Scientist: This site on the Streptococcus N-acetyltransferase GCN5 mixes exposed strand backbone, aromatic side chains and charges of both signs. A binder has to cover the greasy parts while replacing the hydrogen bonds that the polar parts make with water.

The target: MTIRPVTEDTVSAWAQLAARVWHSNSETLRQAFLAGQFPYEFLYWQGEDAVGFISLSLRQDYVEGSHNRPTAFLEGIYVLPNYRKQGLASAMVDYAKAWTRQQGLQQLASNCELANEVSQAFHQSLGFQEVSRTVHYLMDTAAD

The starting minibinder, 74 residues long: EEIFMSPRAQLLRAFLRLRDLRREARDSRGSEASPASRAALAEAARELEREFERAERGYDDDARRVEDLFRRAR

Structure prediction before any mutation:
């Protein structure tokens, strides 16, 4: 079992998995990868079968709690249903931590919606620590 | 759970879906999209708006960046 970067030789395998999550045509996703729109994609291989992927980024904009810019960022994880709860997501995050160090960075960041308790528990189980929540305010200035 | 997409990835998903539906509508026979294609485009636009609103509540600079791309694609 191995985790490896997506390449031109493996992009079709990635696109087929990504189409399950992105709800988009696999050919469209393959072309987007080749155009550089997904620069840090990694496949989890069991033998010759791609059974999951992890999507990473280097965010140049502000990331809450980060000490570095750019910041290594977890954008997504997918594991095929039959391979879930077997430690594959944890293995891909361990790979992402090593990848982060290879970029010369010390922190891997992520985020999710406040209402998404499943994703919050998932991040905690992977070893992420919550560092911030943000409250947003609006005022209507129309006369009434 | 071993499925996760960041708010930025969700917005990008909605943008890619909308772009694909617009291309399909343009590539259909004739100059105008069918009623079914227009309905699918409207649903994709509503989905994009919901995802964008969710990202704005998260105070996510990614929503602004994706919004700019969407506006340019008009």
């Amino acid at each position: 079992m191995t985790i490896r970067p997506v390449t031109e030789d493996t992009v079709s395998a990635w696109a087929q998995l990504a189409a399950r999550v992105w709800h988009s045509n696999s050919e469209t996703l393959r072309q987007a990868f080749l155009a550089g729109q997904f620069p840090y994609e990694f496949l989890y291989w069991q033998g010759e079968d791609a059974v999951g992927f992890i999507s990473l980024s280097l965010r140049q904009d502000y990331v809450e709690g980060s000490h570095n810019r750019p910041t290594a960022f977890l954008e997504g994880i997918y594991v095929l249903p039959n391979y879930r709860k077997q430690g594959l997501a944890s293995a891909m995050v361990d790979y992402a931590k090593a990848w982060t160090r290879q970029q010369g960075l010390q922190q891997l960041a992520s985020n999710c919606e406040l209402a998404n308790e499943v994703s919050q528990a998932f991040h905690q189980s992977l070893g992420f620590q919550e560092v911030s929540r943000t409250v947003h305010y609006l005022m209507d200035t129309a006369a009434d | 759970e071993e499925i996760f997409m960041s708010p930025r990835a969700q917005l990008l998903r909605a943008f890619l879906r909308l772009r694909d539906l617009r291309r399909e509508a343009r590539d259909s026979r004739g100059s105008e999209a069918s009623p079914a294609s227009r309905a699918a485009l409207a649903e994709a636009a509503r989905e994009l708006e919901r995802e964008f609103e969710r990202a704005e509540r998260g105070y996510d600079d990614d929503a602004r960046r994706v919004e700019d791309l969407f506006r340019r694609a008009r």

How do they meet?

Colleague: The structures and binding effects are all computed, not measured, and may be mistaken. The binder's short strand and flanking loops pair with the backbone of target E75, I77 and V79. Its first helix then runs past target W22 and F38. Each variant is built on the best design so far, the incumbent, and compared with it.

Scientist: What happens with the binder swaps F4V, R13Y and A14I?

Colleague: Predicted binding is stronger, and all three are carried forward. In the strand, V4 keeps the backbone bond to target I77 and contact with F122, but gives up the phenylalanine's reach to L74, E75, G76 and H123. In the first helix, Y13 lies against target W22, as arginine does, and adds L29. Position 14 has no steady contact before or after. Valine favors strands and tyrosine suits a nonpolar patch, but the pose also shifts, and no single swap can take the credit.

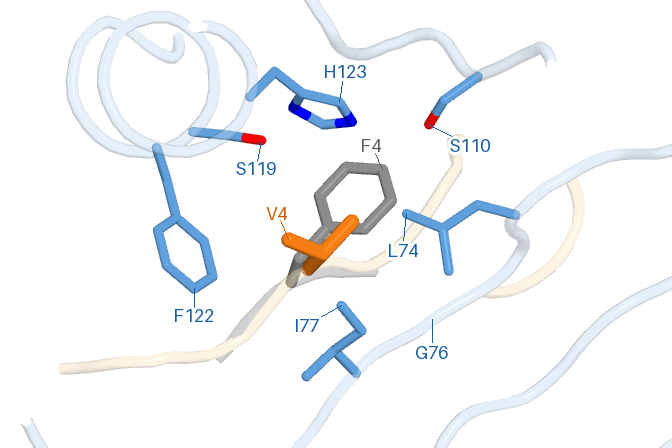
F4V, with the old side chain in gray, the new one in orange and target residues, including L74, I77 and F122, in blue. Dashes in these pictures mark polar contacts in a single prediction; the text follows the consensus of the predictions, so the two can differ.

Scientist: And P7N alone?

Colleague: A large predicted loss. P7 begins the first helix, against target N111, C112 and E113, and with asparagine the binder has no reliable placement. Proline's rigid ring may fix the turn from strand into helix.

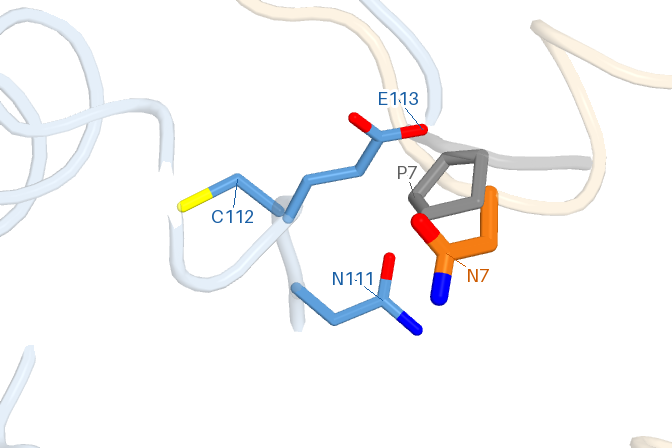
P7N beside target N111, C112 and E113.

Scientist: What about E1D, R8W and Y13L?

Colleague: That variant comes out far behind in the prediction. In the incumbent, E1 and R8 form salt bridges with target R84 and D61 respectively, and Y13 covers target W22 and L29. The new pose is too uncertain to read, though trading a charged partner for a bulky indole could be costly.

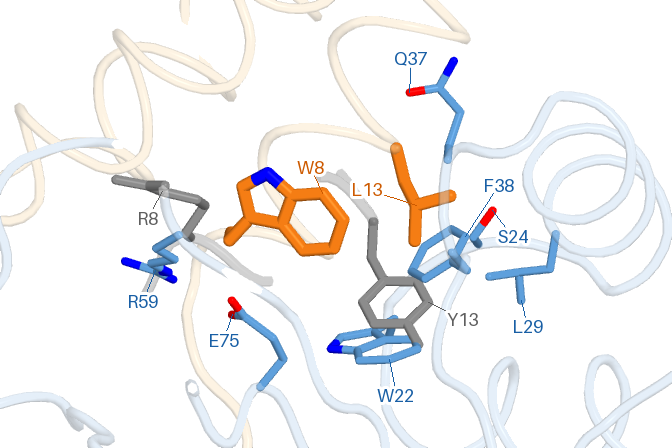
Y13L and R8W, with target residues including W22, L29, F38 and R59.

Scientist: How do R8E and F70W fare?

Colleague: Predicted affinity falls. R8, in the first helix, pairs with target D61 but sits near the positive target R59. E8 instead bridges to R59 and hydrogen-bonds to target N111, while approaching the negative target E75, so it may just exchange one repulsion for another. In the third helix, W70 loses the phenylalanine's contact with target Q37. The pose shifts too, and binder D62 loses its own bridge to target R59.

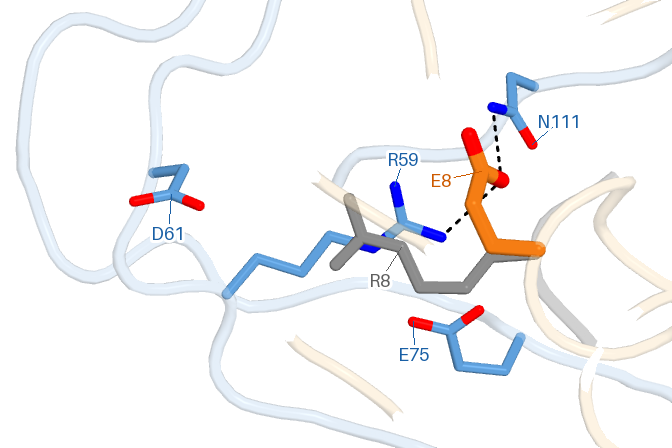
R8E among target R59, D61, E75 and N111.

Scientist: Suppose the swaps are A9S, L69F and F70V.

Colleague: The modelled interface deteriorates sharply, leaving no trustworthy pose. Beforehand, binder A9 rests on target E75, while F70 meets target Q37 and L69 only grazes it. Serine favors helices less than alanine and valine has less reach than phenylalanine, but those possible costs cannot be separated.

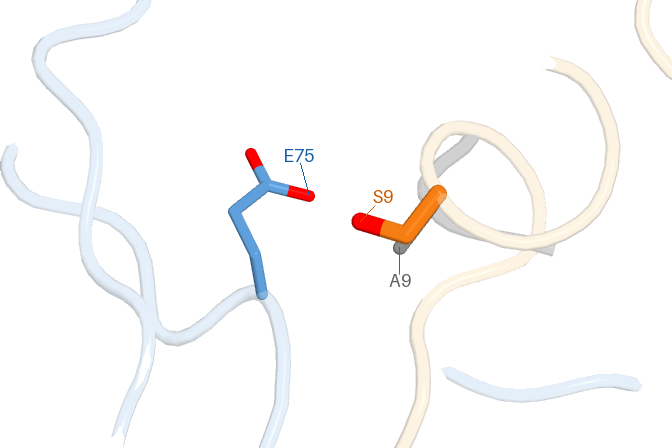
A9S next to target E75.

Scientist: What do S6K and D20T do?

Colleague: Predicted binding is much weaker, and the placement is uncertain. S6, in the loop after the strand, holds target E75 through backbone pairing and a further hydrogen bond. D20, in the first helix, hydrogen-bonds to target T28. Lysine might seem a good match for glutamate, but it may be too long for the space serine occupies.

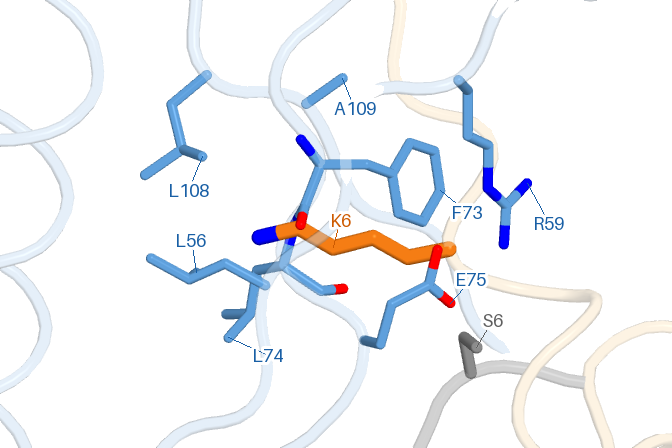
S6K, with the variant laid onto the earlier design's pose, near target R59, F73, L74 and E75.

Scientist: And R8D, Q10L and R65N together?

Colleague: They bring a large predicted loss. In the incumbent, both R8 and the third helix's R65 contact target D61, and Q10 lies on target W22. The variant has no dependable pose, so I can only infer that aspartate is unwelcome so near the acidic target D61 and E75.

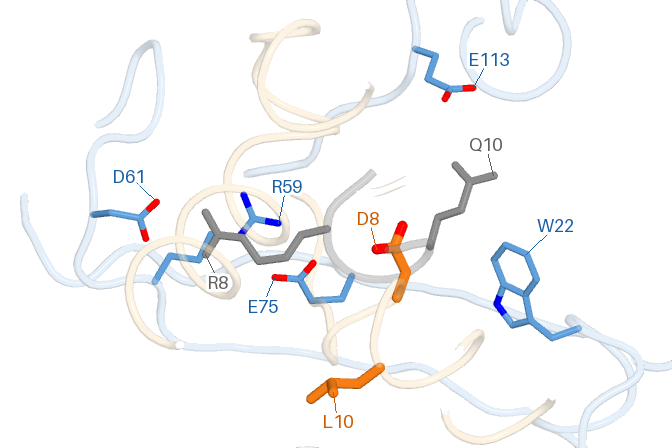
R8D and Q10L, laid onto the earlier design's pose, with target W22, R59, D61 and E75.

Scientist: What comes of E1V, E2Q and V4I?

Colleague: Predicted affinity is essentially unchanged, so the incumbent stays. V1 exchanges the salt bridge with target R84 for contact with V118. Q2 loses a hydrogen bond to the backbone of target K85 but still pairs with V79. I4 keeps its bond to target I77 and adds contact with S119. The intact backbone pairing may be why these swaps are tolerated.

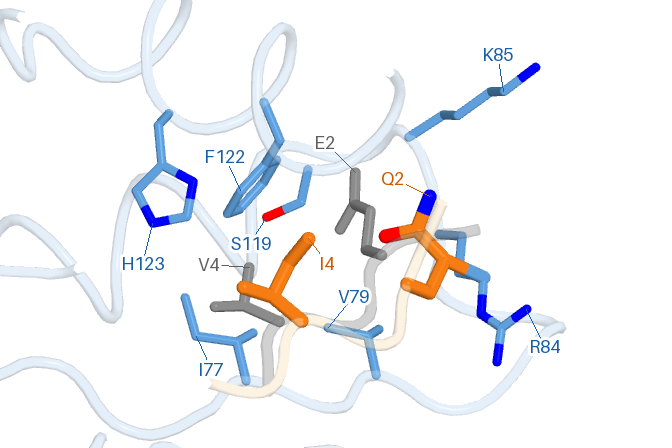
V4I and E2Q, with target residues including I77, V79, R84 and F122.

Scientist: How about Y59H?

Colleague: The modelled interface improves, and H59 joins the incumbent. Tyrosine in this binder loop simply leans on target E113, whereas histidine also hydrogen-bonds to it. Binder V4 picks up target G76 as well. The gain belongs to this lone swap, plausibly because the smaller ring places a donor where the carboxylate can use it.

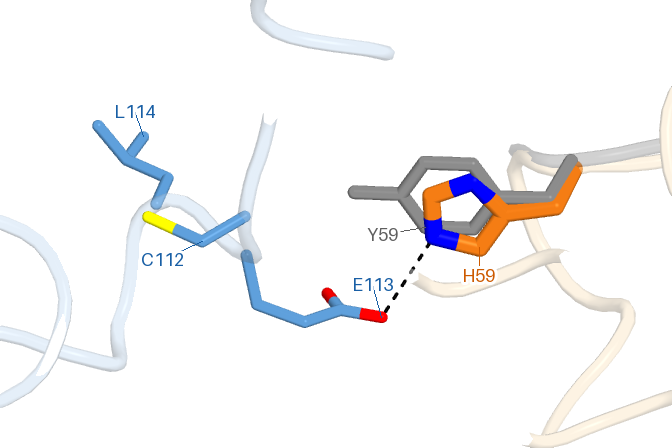
Y59H beside target C112, E113 and L114.

Scientist: What if P7N comes with S37Y?

Colleague: Predicted affinity falls steeply. In this incumbent P7 only brushes target N111, C112 and E113. N7 sits against N111 and bonds to it through its own backbone, while binder H59 loses its packing against target E113. Position 37, in the second helix, has no steady contact either way. Added contact fails to rescue asparagine, which again suggests that proline's value lies in its shape.

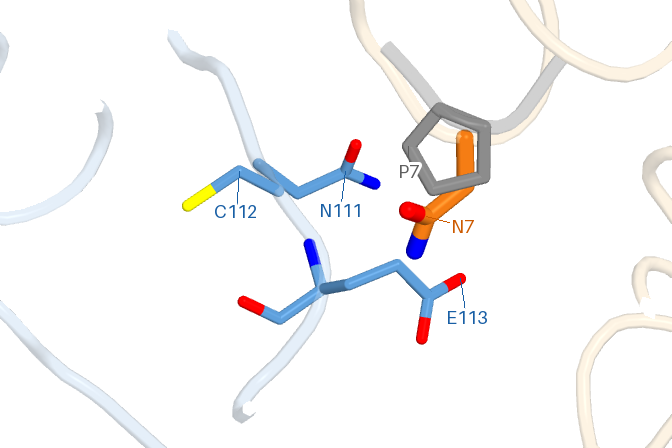
P7N with target N111, C112 and E113.

Scientist: And E2K, L12M and D20S?

Colleague: That set comes out behind in the prediction. M12 still meets target F38, and S20 still bonds to target T28. The clearer change is in the opening loop, where E2 pairs with target V79, bonds to the K85 backbone and lies against R84 and F122. K2 loses all that and merely skims target I77, perhaps repelled by R84. Binder V4 and M5 also lose some packing.

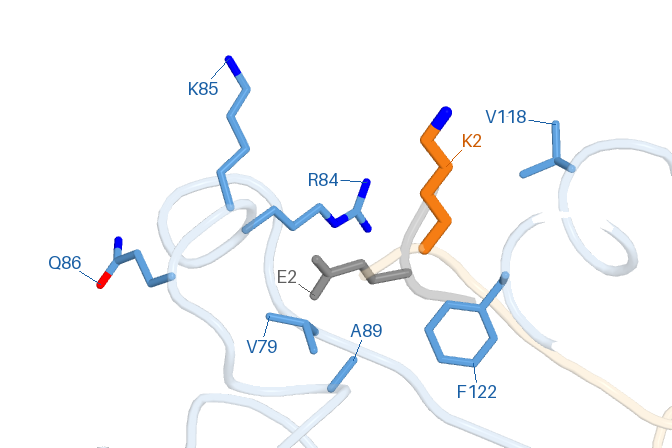
E2K near target V79, R84, K85 and F122.

Scientist: How does E2K do with Q10M and R17H?

Colleague: Predicted binding is weaker. The first helix gains contacts, with M10 adding target V21 and H17 hydrogen-bonding to target W22 and the H23 backbone. But K2 leaves target V79 for V118, and binder V4 stops packing against target L74, G76 and I77. The helix's gains apparently do not repay a loosened strand.

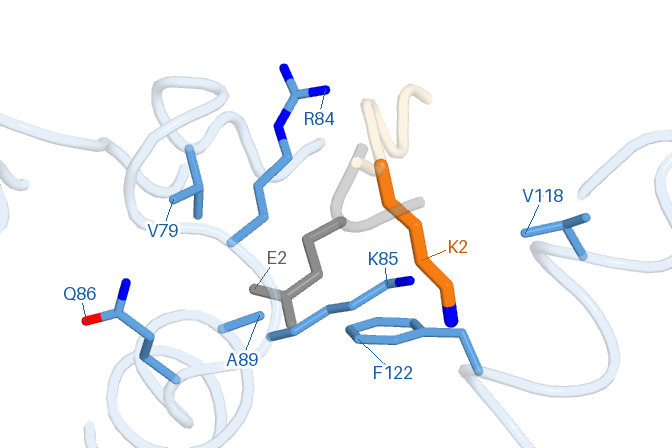
E2K, with target residues including V79, R84 and V118.

Scientist: What about I14L, G58S and D62E?

Colleague: The predicted loss is large. Binder I14 by now touches target W22, and leucine does not. S58 loses the loop glycine's faint contact with target H136, while E62 preserves the salt bridge to target R59. These modest changes do not explain so large a drop.

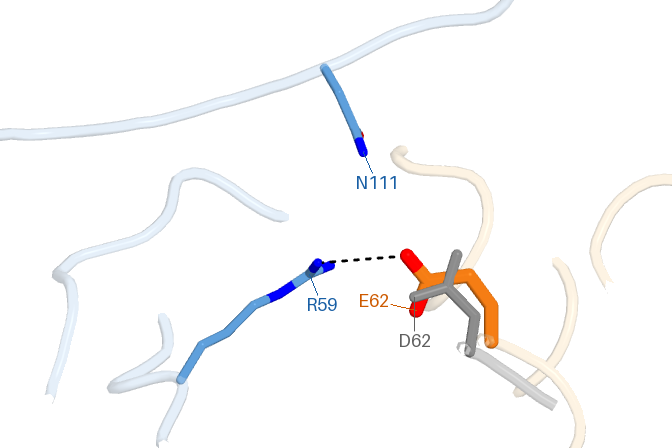
D62E near target R59 and N111.

Scientist: Where do E1I and F70K land?

Colleague: Far behind in the prediction. E1 now makes only glancing contact with target R84, V118 and F122, and I1 settles on V118. K70 loses the ring's contact with target Q37, and binder V4 slips off target L74 and G76, although M5 and P7 gain contacts. Since valine at position 1 is tolerated in another variant, F70K is the likelier cause, but it is not isolated.

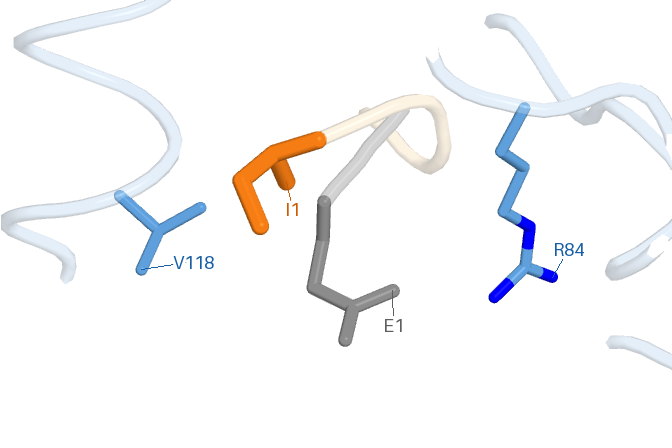
E1I with target R84 and V118.

Scientist: What follows from P7Q, R17Y and L69P?

Colleague: The modelled interface deteriorates greatly, with no pose to rely on. The original residues touch the target only lightly: P7 near target N111, R17 near target N25 and L69 near target Q37. Backbone effects seem more likely, as one proline leaves a helix start and another enters the third helix, where it could break the hydrogen bonding.

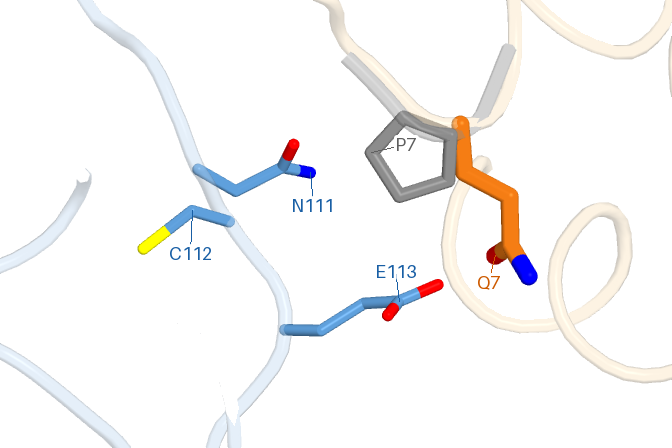
P7Q beside target N111, C112 and E113.

Scientist: And E1S with L69R?

Colleague: Predicted affinity rises, and both swaps are kept. S1, like the glutamate, hardly engages target V118 and F122, and it no longer brushes R84. R69 turns leucine's marginal contact with target Q37 into a hydrogen bond to that residue's backbone. Arginine's long reach and donor groups suit a backbone carbonyl, though either swap may contribute.

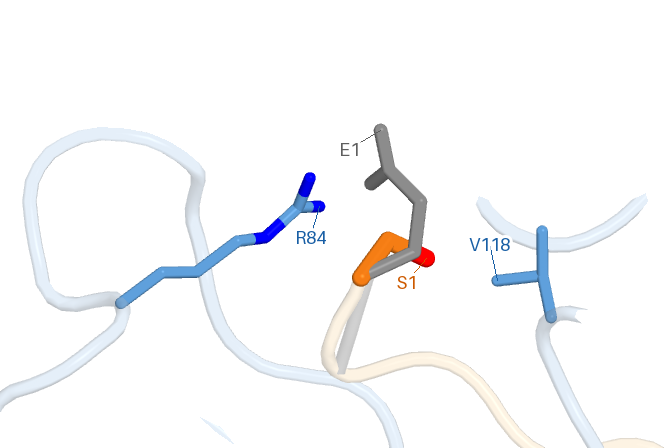
E1S with target R84 and V118.

Scientist: Which design is best overall?

Colleague: The one carrying E1S, F4V, R13Y, A14I, Y59H and L69R. Its predicted binding is far stronger than the starting design's, and its interface is modelled with confidence.

Its sequence: SEIVMSPRAQLLYIFLRLRDLRREARDSRGSEASPASRAALAEAARELEREFERAERGHDDDARRVEDRFRRAR

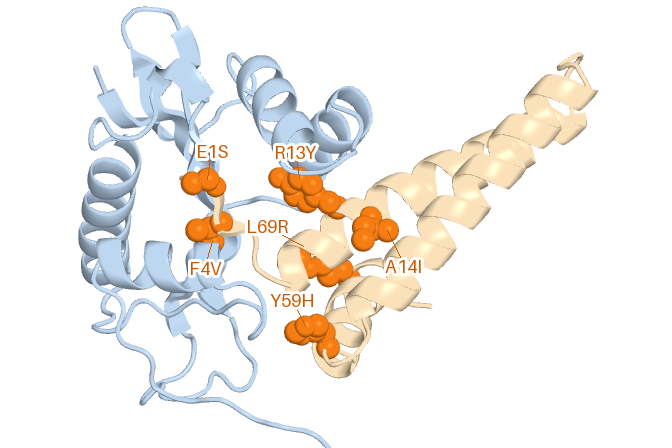
The whole final complex, with the target in pale blue, the binder in pale orange and the side chains that differ from the start as orange spheres.

Scientist: So what does this target want from a binder?

Colleague: The predictions favor backbone pairing from binder positions 2, 4 and 6 to target V79, I77 and E75. That goes with glutamate or glutamine at 2, a beta-branched valine or isoleucine at 4, a small serine at 6 and then proline at 7. They also favor nonpolar cover for the patch around target W22, L29 and F38, supplied by binder M5, L12, Y13, I14 and L16. Around that sit polar partners: binder R8 and R65 for target D61, binder H59 for target E113, and binder R69 for the backbone of target Q37, with binder F70 alongside.

They argue most directly against replacing P7. Lysine at binder position 2 or 6, an acid or tryptophan at 8, proline at 69 and replacements for F70 also look worth avoiding, though each appears only with other swaps. Extra contacts elsewhere seem a poor trade for disturbing the paired strand or the turn that follows it.